# A minibinder against a DUF4352 domain-containing protein

The target was a DUF4352 domain-containing protein from Halorubrum.

Target sequence: MNRRQYLTTAGVGFVGVLAGCSGETDDGESGDGEESEGLEDYVQLQGHEFKPTQVGSGILLEVTVENVSENTLDLISIDANLYVDDERVDDGGLSIGDLPAGTTETDDMGLVDTTPDLYDEITNYDITISTRNEELTEFEQTYEYDEFNYPPDN

Starting binder sequence: RRYYGRAVIEDADGIYRATVNIFEKGDKLKVNAKSIDPDKPLTLNVVIDKDNDGVEDLIFEEIDEDTVFLSFTVDVDGRTLDVEAEAFLQ

Structure prediction before any mutation:
Amino acid sequence: MNRRQYLTTAGVGFVGVLAGCSGETDDGESGDGEESEGLEDYVQLQGHEFKPTQVGSGILLEVTVENVSENTLDLISIDANLYVDDERVDDGGLSIGDLPAGTTETDDMGLVDTTPDLYDEITNYDITISTRNEELTEFEQTYEYDEFNYPPDN
Amino acid sequence: RRYYGRAVIEDADGIYRATVNIFEKGDKLKVNAKSIDPDKPLTLNVVIDKDNDGVEDLIFEEIDEDTVFLSFTVDVDGRTLDVEAEAFLQ
Repeated sequence: MNRRQYLTTAGVGFVGVLAGCSGETDDGESGDGEESEGLEDYVQLQGHEFKPTQVGSGILLEVTVENVSENTLDLISIDANLYVDDERVDDGGLSIGDLPAGTTETDDMGLVDTTPDLYDEITNYDITISTRNEELTEFEQTYEYDEFNYPPDN
Repeated sequence: RRYYGRAVIEDADGIYRATVNIFEKGDKLKVNAKSIDPDKPLTLNVVIDKDNDGVEDLIFEEIDEDTVFLSFTVDVDGRTLDVEAEAFLQ
């Protein structure tokens, strides 16, 4: 198929990217997008990476987020759950305080129960990000991943 | 409950100033601390039983309704680490 012809539109064909998106298959909001806000109007998940623990047990989950709103966010909460099939085998979280508008932060959460015997057993995990605006309205979104690949050996 | 704050970690070679996340889960505390000095990297990830085991001299006290103090000594990976932290309910 000619990529050039649908480069910008890749148009209908880039549905695959949306199918890979966490948690949401549509526009992310049920109502009129112009009238409702979601978590991604405030915080965007830029990436995540599992890393070895330097001191202690388990592994780390490194998360990168950006404040895409116009105001400082005084709290961003990030939680993760790791599963074997439908059974949660670990969970972790981190908090980011005072993230100025337009800035990016990278930080780690601990997954202390994710020991080497689980690396081949974990089937899926999720990451939930939440924040609140100046009116203390809370926003939350869960990103789901159906493949756990650690340690990375390609 | 989750708490976020600052910690000082000391070993035989010196002091690390860190951020800390504390997850209170029943009788356990999951503690993750990370050095804020890029020239002195350290990431600590431990589980503490509030009833005593796994660490020395554990103190976990509410300073006020939104603030906790955490202090302990842990031997891990051949290092002895003294941790003191003040963290705030999230």

All structures and changes in binding described here were computed, not measured.

## The target strands around G110 and G93

In round 1, the N32H+V47I variant was predicted to bind tighter than its parent, the starting design. Binder N32 had rested against target G110, whereas histidine covered D108 through G110 and hydrogen-bonded to D108. Binder I47, like the valine before it, lay against target V112. The histidine's wider reach may have helped, though neither edit was tested alone. Both were carried forward.

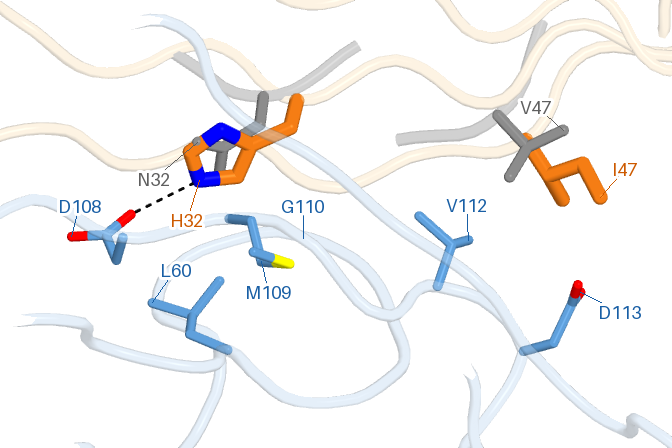
N32H+V47I near target D108, M109, G110 and V112, with old side chains in gray, new ones in orange and target residues in blue. Each close-up shows one of several predicted models, with close polar atoms joined by dashes; the text follows the consensus of the predictions, so the two can differ.

Round 2 brought R2E+L42V+I47F: predicted binding deteriorated sharply, and the parent stayed. Binder R2 had formed a salt bridge with target D79 and hydrogen bonds to S77 and nearby backbone, while binder L42 and I47 had touched target V55 and V112, respectively. The variant could not be placed reliably. Repulsion between glutamate and D79 was one plausible cause.

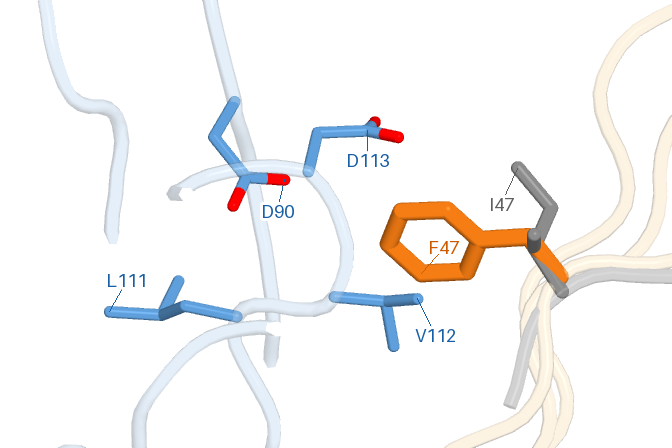
I47F near target D90, L111, V112 and D113, with the variant superimposed on the parent's pose.

P41H+N45V, in round 3, appeared highly detrimental to modelled binding and was dropped. Binder P41 had only grazed target Q54, but N45 had hydrogen-bonded to target T53 and the backbone of V55, S57 and I59. Valine has no side-chain donor or acceptor, which may have mattered, although no trustworthy complex emerged to show it.

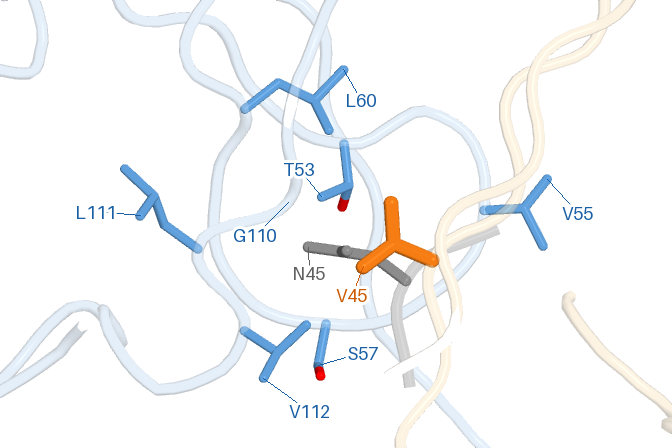
N45V among target T53, V55, S57, L60 and V112.

In round 4, N21W+L42T rendered the binder far less sticky in the prediction, so the parent was retained. Binder N21 had skimmed target G93 through S95, and binder L42 had leaned on target V55. The variant's placement was uncertain, leaving crowding by tryptophan and loss of leucine's nonpolar surface as conjectures.

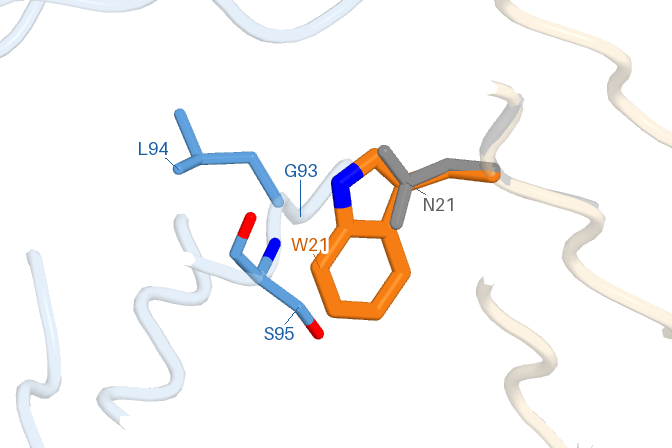
N21W beside target G93, L94 and S95, with the variant superimposed on the parent's pose.

The F23Q+K34R variant of round 5 was expected to bind much more weakly than the parent and was set aside. Binder F23 had covered target G92 and G93; glutamine exchanged that for a hydrogen bond to D91. Binder R34 kept lysine's salt bridges to target D107 and D108, while binder N45 lost its hold on target T53 and I59. Glycines leave flat backbone exposed, and uncovering it may have cost more than the new bond repaid.

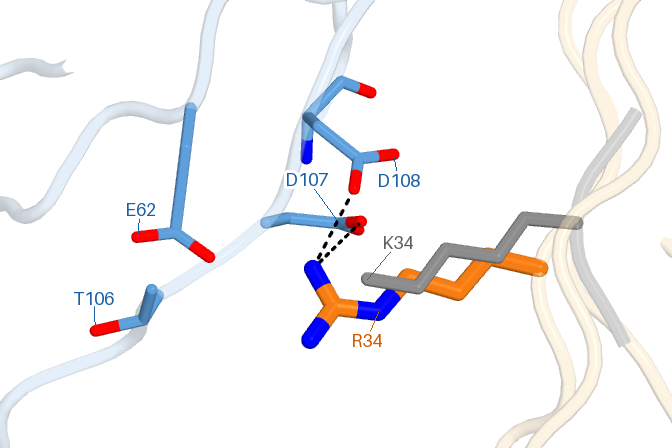
K34R near target E62, T106, D107 and D108.

## Binder position 30 and the first strand

Round 6 introduced K30F+H32N+G54N: computed binding improved greatly over the parent, and the pose shifted. Binder K30 had paired with target D90, D91 and D113, whereas phenylalanine settled on L60, D108, M109 and G110. The restored binder N32 traded histidine's contacts for a hydrogen bond to target D107, and binder N54 brushed target V55 and G56, where glycine had made no lasting contact. Binder Y4 also reached target G97. Nonpolar burial and the new seating may both have contributed. This variant became the parent.

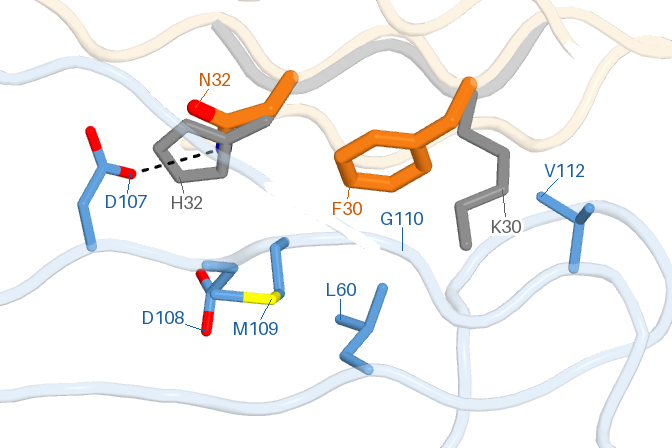
K30F+H32N near target L60, D107, D108, M109 and G110, with the old binder superimposed on the new pose.

R2I+F23R appeared detrimental to predicted binding in round 7 and was not kept. Binder I2 still touched target G93 but lacked arginine's salt bridge to D79 and hydrogen bonds to L94 and S95. Binder R23 stayed against target D91 and G92, adding a salt bridge and a backbone hydrogen bond. The new ion pair apparently did not make up for what was lost.

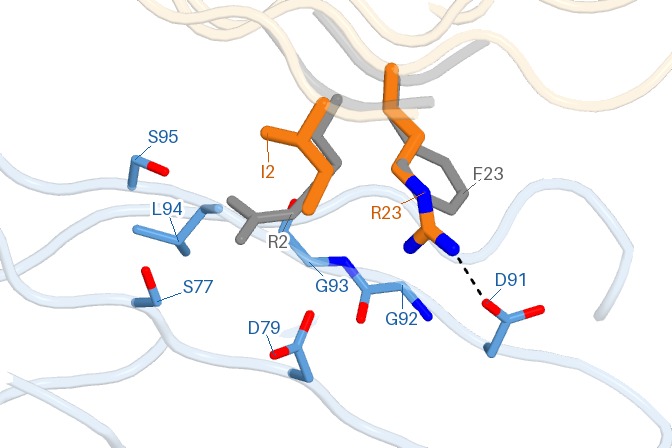
R2I+F23R beside target D79 and the stretch from D91 to S95.

In round 8, Y4R+F30I+Q90I left the modelled binder much less sticky, and the parent stood. Binder R4 engaged target S95 but lost tyrosine's contact with G97. Binder I30 met target V112 in place of the patch around L60, and binder I90 could not reproduce glutamine's hydrogen bond to target S95. The unedited R2 also let go of target L94 and S95, suggesting that this whole edge had loosened.

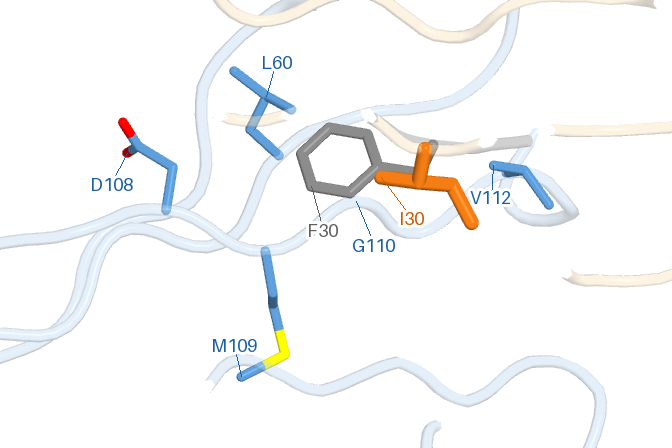
F30I among target L60, D108, M109, G110 and V112.

Against the parent, the R2N+I47R variant of round 9 was predicted to bind far more weakly, and it was discarded. Binder N2 reached target L75, S77 and S95 but not D79. Binder I47 had nestled against target T53, G58 and V112 while pairing its backbone with V55; arginine kept V112 but turned to D90, D91 and D113 in a different pose. Those salt bridges seemed a poor exchange for the contacts with the target loop and D79.

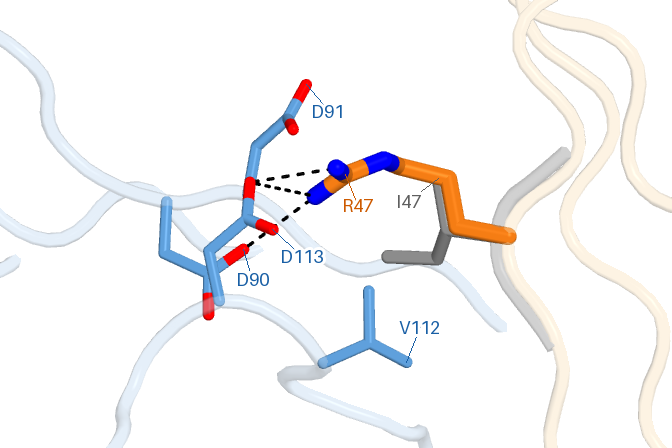
I47R near target D90, D91, V112 and D113, with the old binder superimposed on the new pose.

## The binder's fifth strand

Round 10 tested K28Y+N45K: computed binding fell steeply, leaving the parent in place. Binder K28 had hydrogen-bonded to the backbone of target V112, while tyrosine found no stable partner. Binder N45 had engaged target Q54, L60 and D108. Lysine formed a salt bridge with D108 but gave up the others and approached target K51, whose like charge may have offset the attraction.

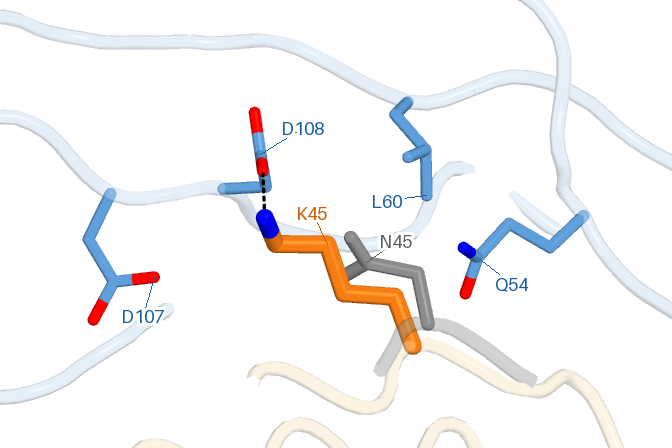
N45K beside target Q54, L60, D107 and D108.

F30Y+I47R, in round 11, appeared strongly detrimental in the prediction and was rejected. The pose shifted, and binder Y30 left the target L60 patch for G92 and G93, hydrogen-bonding to D91. Binder R47 again abandoned the target loop for D90, D91 and D113, and binder R2 lost target G93 and L94. In the parent, binder K25 already served those aspartates, so another cation may have had little to add.

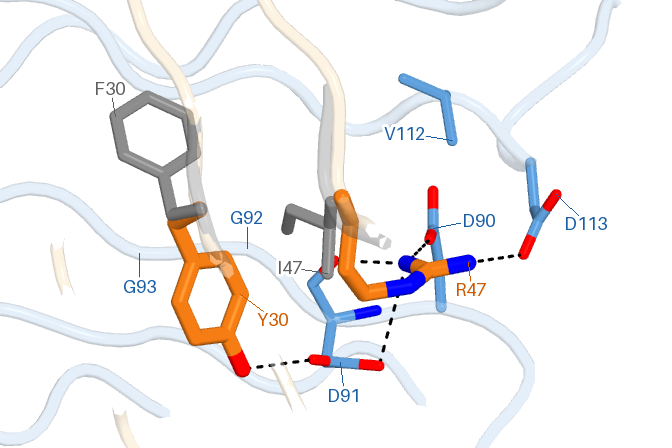
F30Y+I47R near target D90 through G93 and D113, with the old binder superimposed on the new pose.

In round 12, L44F+Q90S made the binder less sticky as modelled, and neither edit was kept. Binder F44 only grazed target Q54, as leucine had, and binder S90 preserved the hydrogen bond to target S95. Elsewhere, binder T43 lost a hydrogen bond to target Q54 while binder N45 gained one. The contacts did not explain the decline.

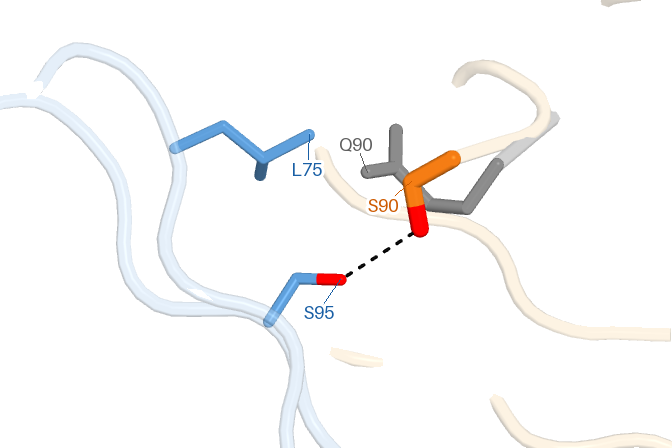
Q90S beside target L75 and S95.

## The target stretch from D90 to G97

The R2L+Y4T variant of round 13 was expected to bind more weakly than the parent, which remained. Binder L2 retained only target L94 among arginine's partners, and binder T4 scarcely reached target S95, where tyrosine had extended to G97. The shorter side chains probably could not span this strand, and leucine offered no charge for target D79.

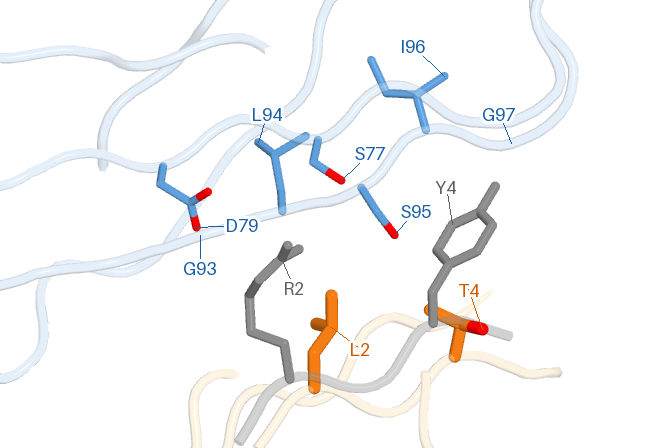
R2L+Y4T near target S77, D79 and G93 through G97.

Round 14 applied N21Q+K25W: predicted binding deteriorated severely, and the edits were dropped. Binder Q21 kept asparagine's hydrogen bond to the backbone of target S95 but no longer lay against L94. Binder W25 touched target D91 and V112 without lysine's salt bridges to D90, D91 and D113. Depriving that acidic cluster of its counter-charge was a likely cost, although binder R2 and Y4 lost contacts too.

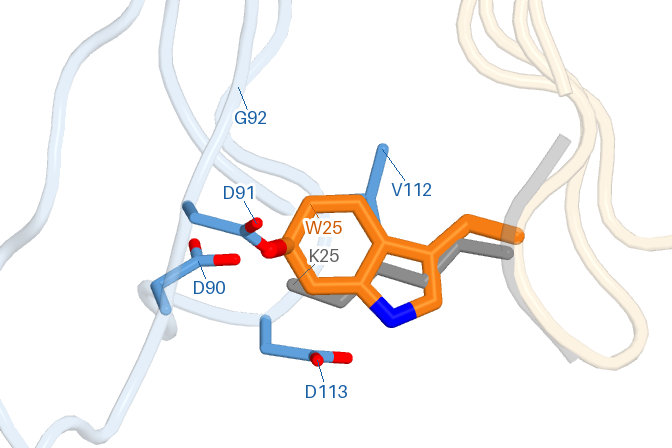
K25W among target D90, D91, G92, V112 and D113.

## The target's glycines and its T53 to G58 loop

F23H+F30V appeared beneficial to computed binding in round 15 and gave the new parent. Binder H23 kept target G92 but released D91, and binder V30 kept only target G110 from phenylalanine's patch. Meanwhile, binder Y4 gained target I96, and binder N45 formed a new backbone-to-backbone hydrogen bond with target Q54. The smaller side chains may have let the flanking strands seat better, despite touching less themselves.

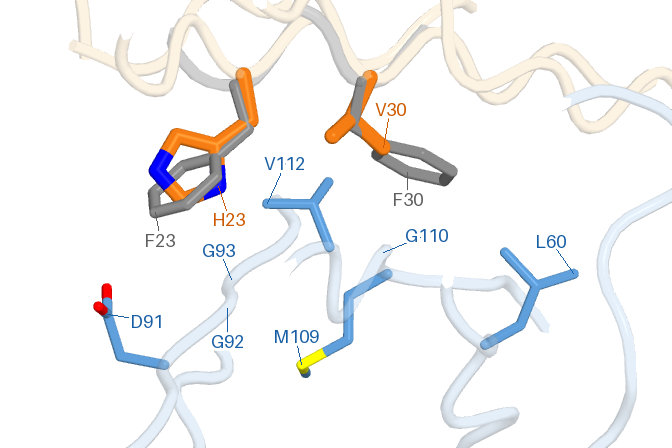
F23H+F30V near target L60, D91, G92, M109 and G110.

In round 16, R2W+I47F rendered the binder far less sticky in the prediction, so the parent was unchanged. Binder W2 lay along target G93 through S95 without arginine's salt bridge or hydrogen bonds. Binder F47 touched more of the target than isoleucine had, including G56, S57, L60 and L111, but binder N45 lost backbone hydrogen bonds to target T53 and Q54. Broader contact apparently could not replace these polar links.

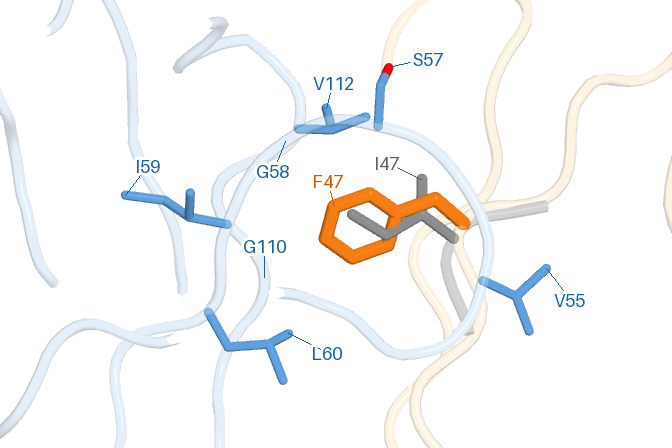
I47F among target V55, S57, G58, L60 and V112.

The H23L+N45T+I47M variant of round 17 and the parent were predicted to bind about equally, and the parent was kept. Binder L23 met target G110 instead of G92. Binder T45 lost target D108 but preserved backbone pairing with Q54 and V55, and binder M47 still held target V55, G58 and V112. The survival of that pairing may explain the tolerance.

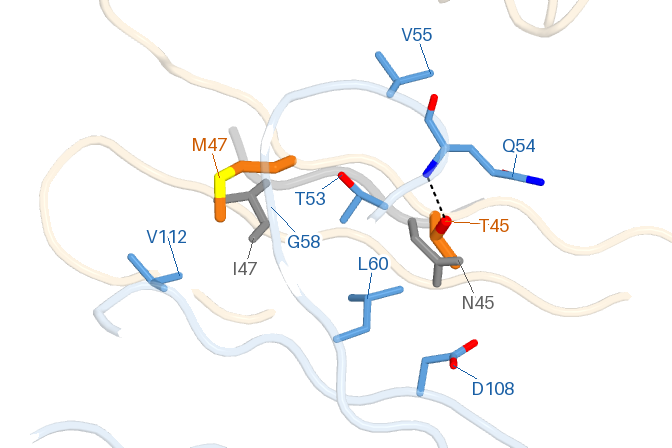
N45T+I47M near target Q54, V55, G58, L60, D108 and V112.

Round 18 brought L44M+V76S: modelled binding fell far below that of the parent, which stayed. Both binder positions had been next to target Q54. In a shifted pose, methionine met target V55 and serine hydrogen-bonded to the backbone of target G56. Binder R2 and Y4 lost contacts with target L94, I96 and G97, suggesting that a change at the loop had unsettled the opposite edge.

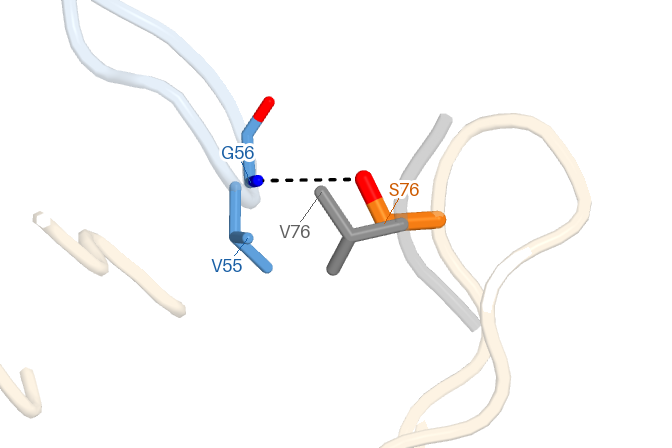
V76S beside target V55 and G56, with the old binder superimposed on the new pose.

## The interface as a whole

The best design came from round 15 and was predicted to bind far better than the start, in a confidently modelled complex. It carried F23H+K30V+V47I+G54N, position 32 having returned to asparagine.

Final binder sequence: RRYYGRAVIEDADGIYRATVNIHEKGDKLVVNAKSIDPDKPLTLNVIIDKDNDNVEDLIFEEIDEDTVFLSFTVDVDGRTLDVEAEAFLQ

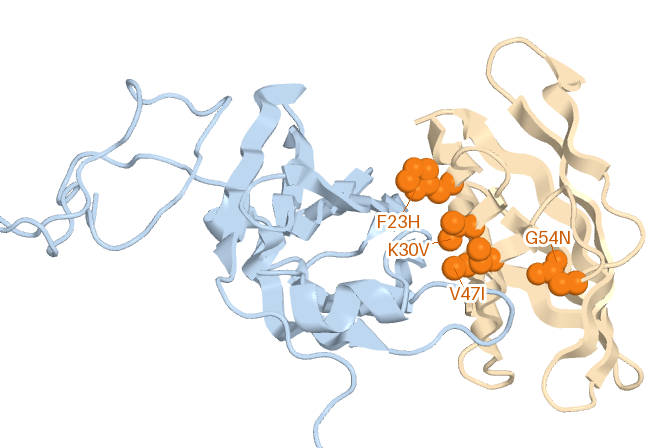
The final complex, with the target in pale blue, the binder in pale orange and side chains that differ from the start as orange spheres.

Because every round combined edits, preferences at single positions remained inferences. The predictions favored arginine at binder position 2, facing target D79, and lysine at 25, facing target D90, D91 and D113. Every variant that replaced either fared worse. They also favored tyrosine at binder position 4 and asparagine at 21, both able to lie along the target strand from L94 to G97 and hydrogen-bond to its backbone.

Over target G92 and G110, the favored binder pair was histidine at 23 and valine at 30. Size alone was no guide, since variants with glutamine at 23 or isoleucine at 30 lost ground. At the target loop, the predictions favored backbone pairing with Q54 and V55, with a small, neutral, polar residue at binder position 45 (asparagine or threonine) and a nonaromatic, nonpolar one at 47 (isoleucine or methionine).

They disfavored variants with arginine or phenylalanine at binder position 47, lysine or valine at 45, or replacements for binder L42, L44 or V76. New salt bridges and broader contact repeatedly failed to improve predicted binding when the hold on the target loop or the L94 strand slipped.